The target is a peptidoglycan-binding protein from an unclassified Ruegeria.

Target sequence: MTKRTAAEDKARNEEVGLQLDQPTRQRVEETLTRLGYDAGPSDGVFDDRTRTAIRGFQKEWHFVETGYLDEVTFVRLLAIGIY

Starting minibinder sequence: NKEKIKRIFEKYLRKVRKKAKKKPEVLLRAEEALQTAYNILVKIKSDFSEEVIQEAFQSIFDRFFA

Folding the sequences together gives this model.
Amino acid sequence: MTKRTAAEDKARNEEVGLQLDQPTRQRVEETLTRLGYDAGPSDGVFDDRTRTAIRGFQKEWHFVETGYLDEVTFVRLLAIGIY
Amino acid sequence: NKEKIKRIFEKYLRKVRKKAKKKPEVLLRAEEALQTAYNILVKIKSDFSEEVIQEAFQSIFDRFFA
Repeated sequence: MTKRTAAEDKARNEEVGLQLDQPTRQRVEETLTRLGYDAGPSDGVFDDRTRTAIRGFQKEWHFVETGYLDEVTFVRLLAIGIY
Repeated sequence: NKEKIKRIFEKYLRKVRKKAKKKPEVLLRAEEALQTAYNILVKIKSDFSEEVIQEAFQSIFDRFFA
């Protein structure tokens, strides 16, 4: 199965490289929820609902729709969630 | 990585202090937001480029002063 694109692989590797702790992952889920996306429970566990929510955010903000927290996606969510 | 984040964070602290010189309530809120972003970014293990770090702090700045 070769359906995962190079863009998805890169974004997945970037997310792994962030090494986000539980509170930061939880903050991301809370921010997506605050923006109106169904990210699942804000428990720091990224599930399929979280991936769908990230893709929705990426589409709205004109990022590549990968479903993973690449650096630019993470930084934008961080900035939104802090304010 | 921490030195890069600190340098850009201090740059944005100077920017908000200049921009909100006569608005102490806005200055306090902006400094708190920048500090929160700094605290989170220094915990992350990734080696962010200066451009990505600046985008984070610029986005926060713009929400107070755009």

Every structure here is computed rather than measured, so each effect on binding is a prediction.

## Ala33→Trp and Leu41→Tyr

Both substitutions fall in the binder's second helix, where Ala33 grazes target Ile82 and Leu41 rests against target Leu78. The variant is predicted to bind far less readily, and the starting sequence remains the working design. No reliable binding arrangement emerges, perhaps because one or both aromatic rings are too bulky to fit.

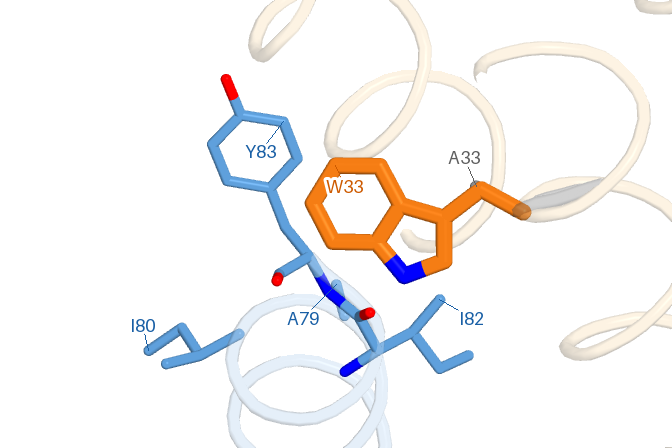
Ala33→Trp overlaid on the earlier design's pose, with the old side chain gray, the new one orange, and target Ala79, Ile80, Ile82 and Tyr83 blue. The close-ups each come from a single predicted structure, whose polar contacts are dashed; the discussion ignores those that don't recur across predictions.

## Ile60→Thr and Arg63→His

In the binder's third helix, Ile60 meets target Ala79 and Arg63 lies against target Tyr83. The computed verdict is detrimental, so the pair is dropped. The binder's placement becomes uncertain. Threonine offers less nonpolar surface and histidine has less reach, and either could be responsible.

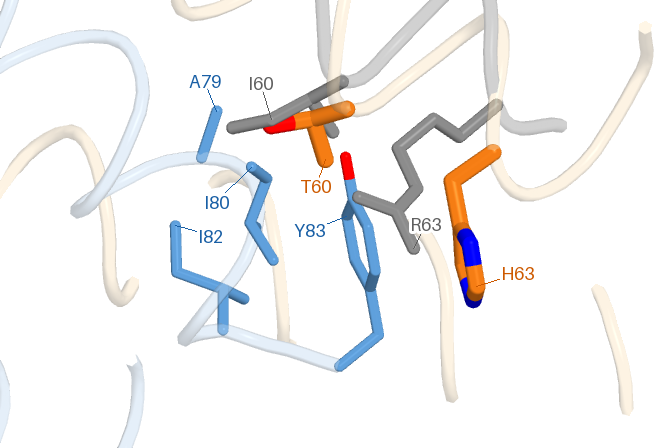
Ile60→Thr and Arg63→His beside target Ala79, Ile80, Ile82 and Tyr83.

## Leu28→Lys and Ser59→Glu

Binder Leu28, in helix 2, has no lasting target contact, while Ser59, in helix 3, brushes target Arg76 and Ala79. According to the prediction, these substitutions make the binder better at holding the target, and both enter the working design.

Glu59 settles against target Ala79 and Ile80, and binder Phe48 picks up target Val75. Glutamate's longer reach is a plausible reason, though Lys28 may also contribute.

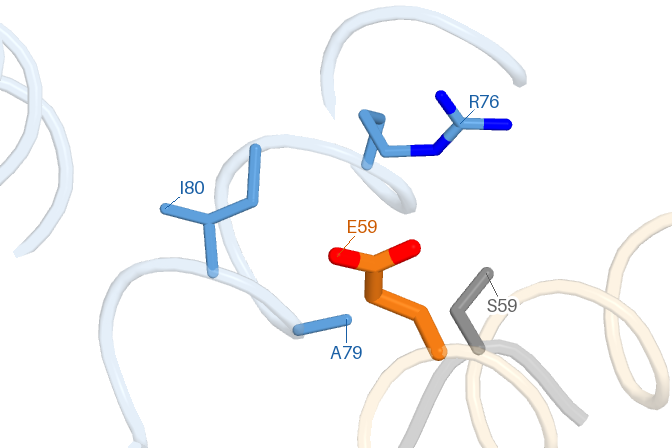
Ser59→Glu near target Arg76, Ala79 and Ile80.

## Arg29→Asn and Ala33→Gly

In binder helix 2, Arg29 makes no consistent contact and Ala33 just reaches target Ile82. These changes leave predicted affinity about the same and are not kept. Gly33 still skims target Ile82, which binder Ala37 and Ile60 now also meet, while Glu59 loses target Ile80. The gains and losses may cancel.

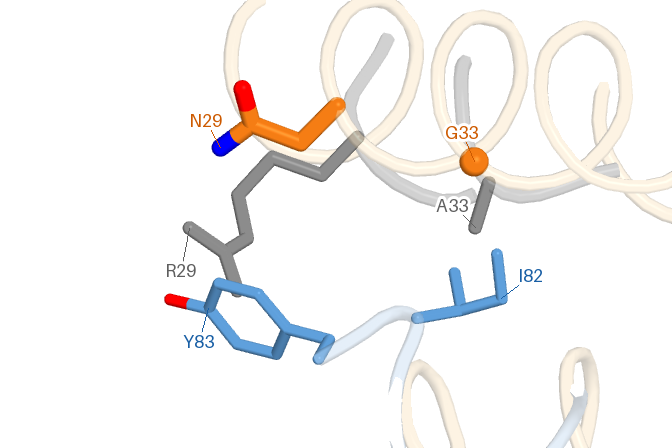
Arg29→Asn and Ala33→Gly with target Ile82 and Tyr83.

## Arg63→Tyr and Phe64→Tyr

In the working design, Arg63 touches target Ile80 and Tyr83, and its neighbor Phe64 has no steady partner. With both tyrosines, the binder is expected to bind much as before, so the working design stands.

Both rings lie against target Tyr83. Binder Glu59 gains a salt bridge to target Arg76 and a hydrogen bond to Tyr83 but leaves Ile80, and binder Phe48 loses target Val75. The interface seems to trade contacts without net benefit.

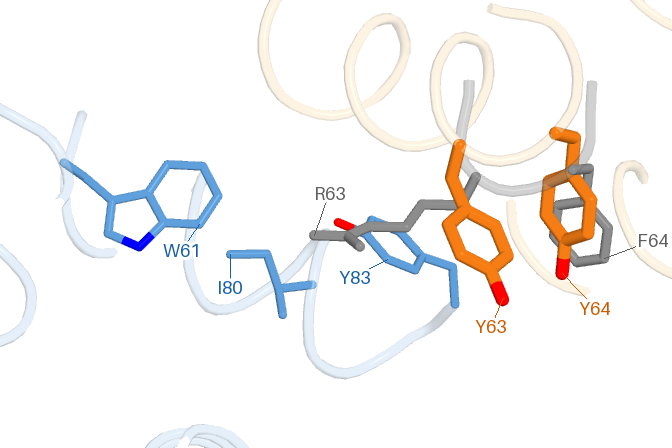
Arg63→Tyr and Phe64→Tyr alongside target Trp61, Ile80 and Tyr83.

## Lys43→Tyr and Glu59→Asn

Binder Lys43, in helix 2, forms a salt bridge with target Asp21, and Glu59 sits against target Ala79 and Ile80. Incorporating these substitutions is predicted to reduce affinity sharply, and neither is retained. The model finds no dependable complex. Tyrosine cannot supply lysine's positive charge, and asparagine is shorter than glutamate, so both sites may suffer.

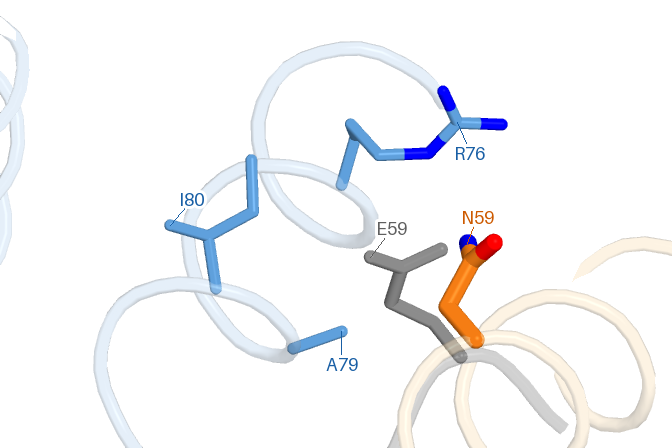
Glu59→Asn next to target Arg76, Ala79 and Ile80.

## Ile40→Leu and Phe48→Ala

Ile40, in binder helix 2, contacts target Arg27 and Leu78. Phe48, in the following loop, nestles against target Leu18, Glu71 and Val75. The modeled binder now binds far less readily, and the variant is discarded.

Its position on the target is unresolved. Removing a large ring from a mostly nonpolar patch is a likely cost, although leucine's different branching could matter too.

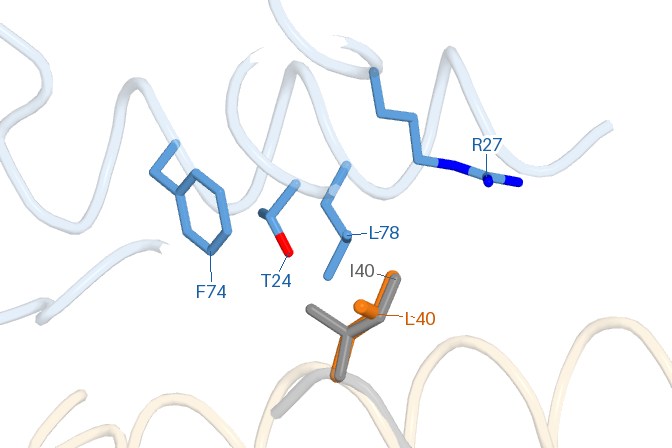
Ile40→Leu among target Thr24, Arg27, Phe74 and Leu78.

## Ala56→Gly and Arg63→Lys

In binder helix 3, Ala56 lightly touches target Val75 and Ala79, while Arg63 leans on target Ile80 and Tyr83. The predicted effect is beneficial, and this variant becomes the working design.

Gly56 keeps the same light contacts, and binder Val52 gains target Val72. Lys63 still meets target Ile80 and now hydrogen-bonds to the backbone of Ala79, Ile80 and Ile82. A target helix ends here, and the exposed carbonyl oxygens at a helix end suit lysine's positive tip. That may explain the gain, though Gly56 could share the credit.

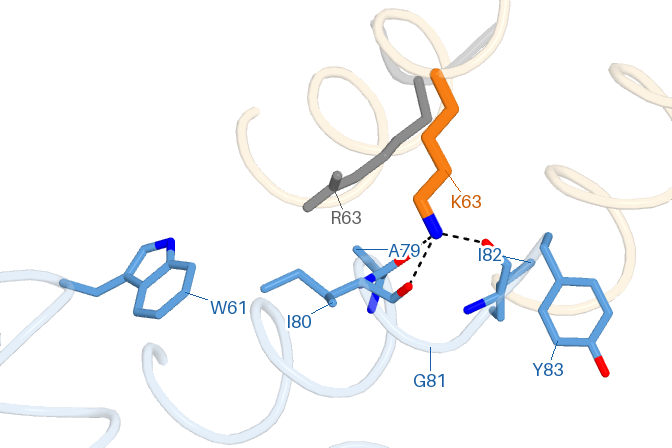
Arg63→Lys with target Ala79, Ile80, Gly81, Ile82 and Tyr83.

## Ala33→Leu and Val52→Arg

Binder Ala33 grazes target Ile82 and Tyr83, and Val52, in helix 3, fits against target Glu71, Val72 and Val75. According to the prediction, the pair makes the binder much worse at holding the target, so it is set aside.

No trustworthy placement results. Both variants that enlarge position 33 fare badly, suggesting limited room there, but each also carries another substitution.

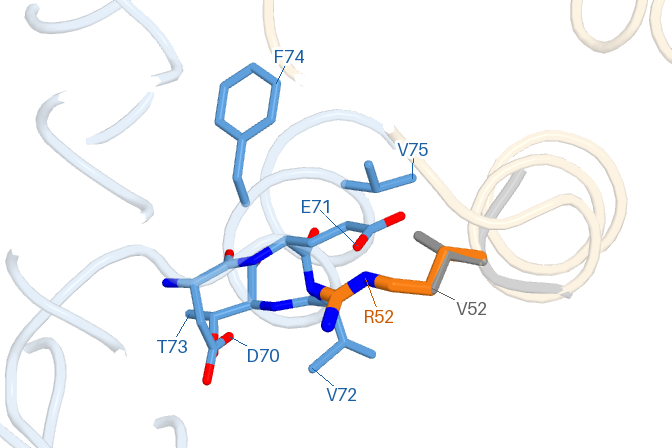
Val52→Arg overlaid on the earlier design's pose, near target Glu71, Val72 and Val75.

## Ile40→Tyr and Glu59→Gly

Binder Ile40 presses on target Arg27 and Leu78, while Glu59 now spans target Arg76, Ala79 and Ile80. These changes greatly decrease computed affinity and are not carried forward. The new contacts cannot be assigned with confidence. Tyrosine may crowd its site, while glycine removes a contacting side chain and tends to loosen a helix.

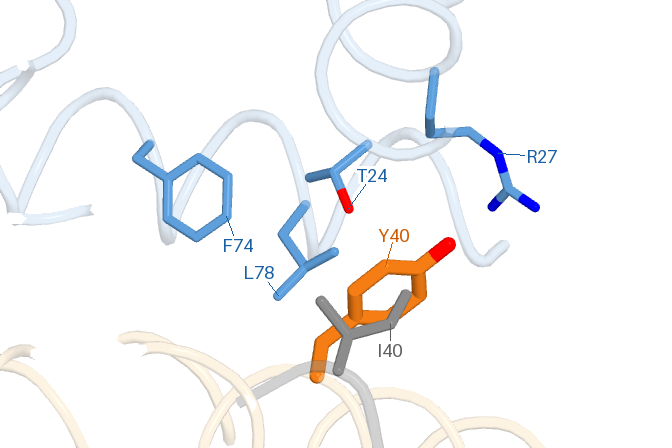
Ile40→Tyr beside target Thr24, Arg27, Phe74 and Leu78.

## Leu41→Ile and Ile60→Thr

Binder Leu41 and Ile60 touch target Leu78 and Ala79, respectively. With both replaced, the binder is expected to bind far less avidly, and the working design is unchanged.

The complex has no well-defined arrangement. Thr60 again appears in a losing variant, consistent with a need for nonpolar surface there. Isoleucine also branches closer to the backbone than leucine and may fit position 41 poorly.

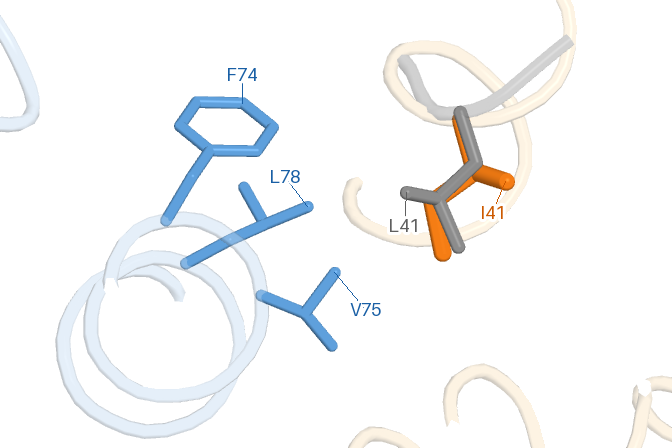
Leu41→Ile near target Phe74, Val75 and Leu78.

## Val52→Ala and Glu59→Leu

Binder Val52 contacts target Glu71, Val72 and Val75, and Glu59 contacts target Arg76, Ala79 and Ile80. Incorporating this pair is predicted to reduce affinity, so it is left behind.

Ala52 only brushes target Val75, while Leu59 keeps target Arg76 and Ala79 but loses Ile80. Thinner packing is a likely cause, possibly along with the loss of negative charge beside that arginine.

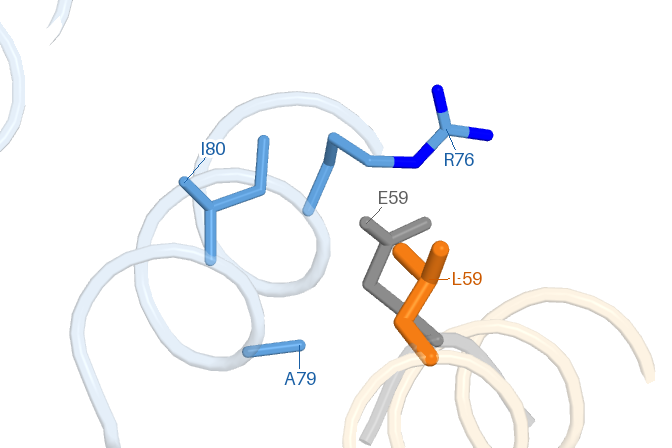
Glu59→Leu with target Arg76, Ala79 and Ile80.

## Val52→Arg and Lys63→Arg

Binder Val52 rests on target Glu71, Val72 and Val75, while Lys63 bonds to the backbone at the target's helix end. The modeled verdict is detrimental, and both old residues stay.

Arg52 keeps valine's partners. Arg63 lies against target Ile80 and Tyr83, with a backbone hydrogen bond to the latter, but lysine's bonds are gone. Binder Ile44 also loses target Leu20, and binder Glu55 loses its salt bridge to target Arg76. Any of these losses could contribute.

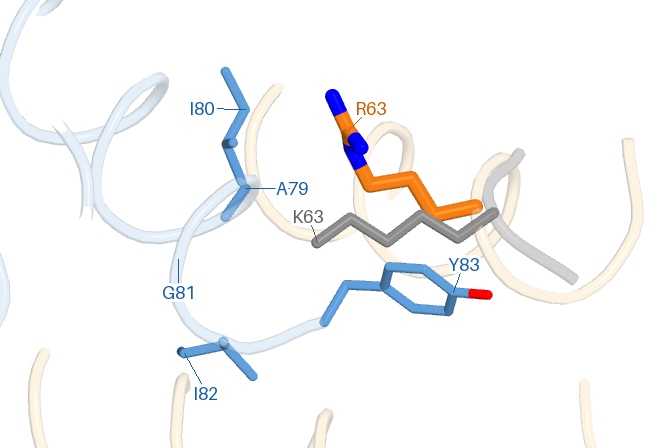
Lys63→Arg alongside target Ala79, Ile80, Ile82 and Tyr83.

## Phe48→Ser and Lys63→Trp

Binder Phe48 sits among target Leu18, Glu71, Phe74 and Val75, and Lys63 engages the backbone of target Ala79, Ile80 and Ile82. The binder is now predicted to bind much less readily, and the variant is dropped.

No convincing bound structure appears. Serine probably cannot cover the nonpolar patch, and tryptophan is unlikely to reproduce lysine's hydrogen bonds.

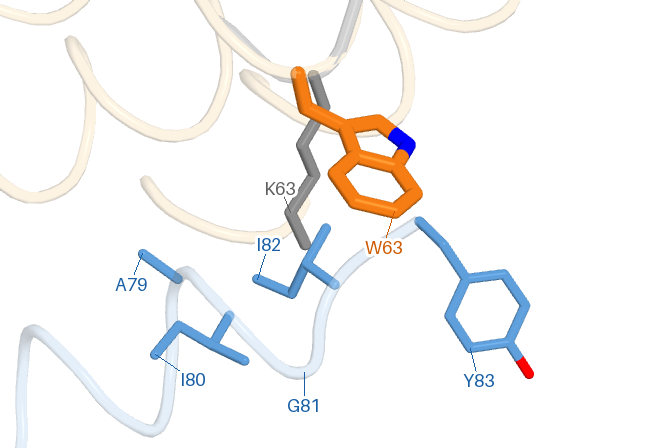
Lys63→Trp overlaid on the earlier design's pose, beside target Ala79, Ile80, Ile82 and Tyr83.

## Lys45→Gly and Ala66→Asn

Lys45, in the loop after binder helix 2, skims target Gln19, and the terminal Ala66 has no regular contact. According to the prediction, the variant is better at holding the target, and it becomes the working design. Neither new residue steadily touches the target, so the contacts do not explain the gain.

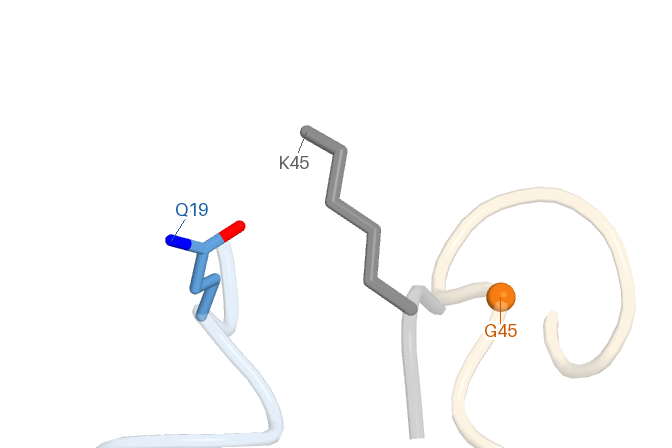
Lys45→Gly near target Gln19.

## Asn1→Ser and Glu51→Lys

Neither Asn1, at the binder's start, nor Glu51, in helix 3, has a lasting target contact. The substitutions increase predicted affinity, and both are kept. Ser1 and Lys51 also lack steady partners, leaving the improvement unexplained by contacts.

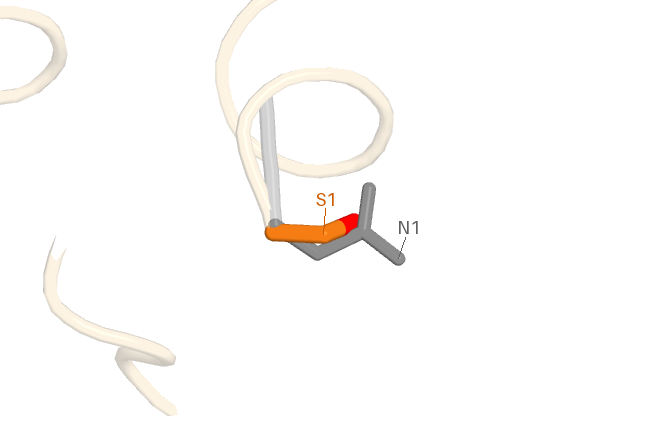
Asn1→Ser, with no target residue close enough to draw.

## What the predictions favor

The best design overall is predicted to bind far better than the start. It carries Asn1→Ser, Leu28→Lys, Lys45→Gly, Glu51→Lys, Ala56→Gly, Ser59→Glu, Arg63→Lys and Ala66→Asn.

Final sequence: SKEKIKRIFEKYLRKVRKKAKKKPEVLKRAEEALQTAYNILVKIGSDFSEKVIQEGFQEIFDKFFN

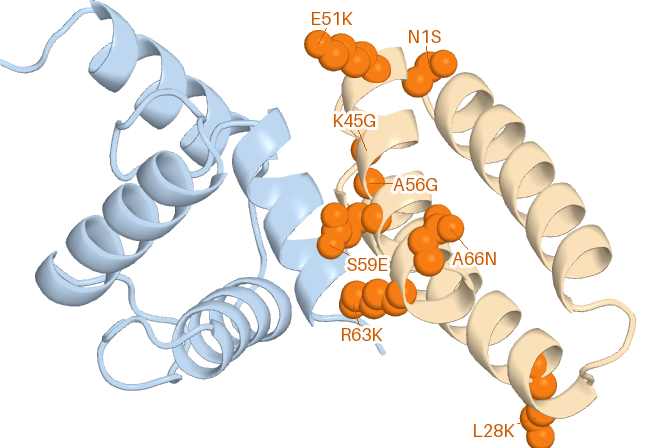
The final complex, with the target pale blue, the binder pale orange, and side chains that differ from the start as orange spheres.

The predictions favor a closely fitted nonpolar center. Binder Phe48 supplies a large ring against target Leu18, Phe74 and Val75, and Ile44 covers target Leu18, Leu20 and Phe74. Branched nonpolar side chains fill out the surface: binder Ile40 and Leu41 on target Leu78, Val52 on target Val72 and Val75, and Ile60 on target Ala79. The smaller Thr36 meets target Ile82.

Around that center, they favor charged side chains with reach. Binder Lys43 pairs with target Asp21, Glu55 pairs with target Arg76, and Glu59 lies across target Arg76, Ala79 and Ile80. At position 63, the best designs use lysine to hydrogen-bond to the target's helix end.

Because the substitutions come in pairs, rules for single positions remain inferences. Still, the predictions argue against adding bulk at binder position 33, reshaping 40 or 41, shrinking 48, replacing valine at 52 with alanine or arginine, making 60 polar, or giving up the charged side chains at 43 and 59.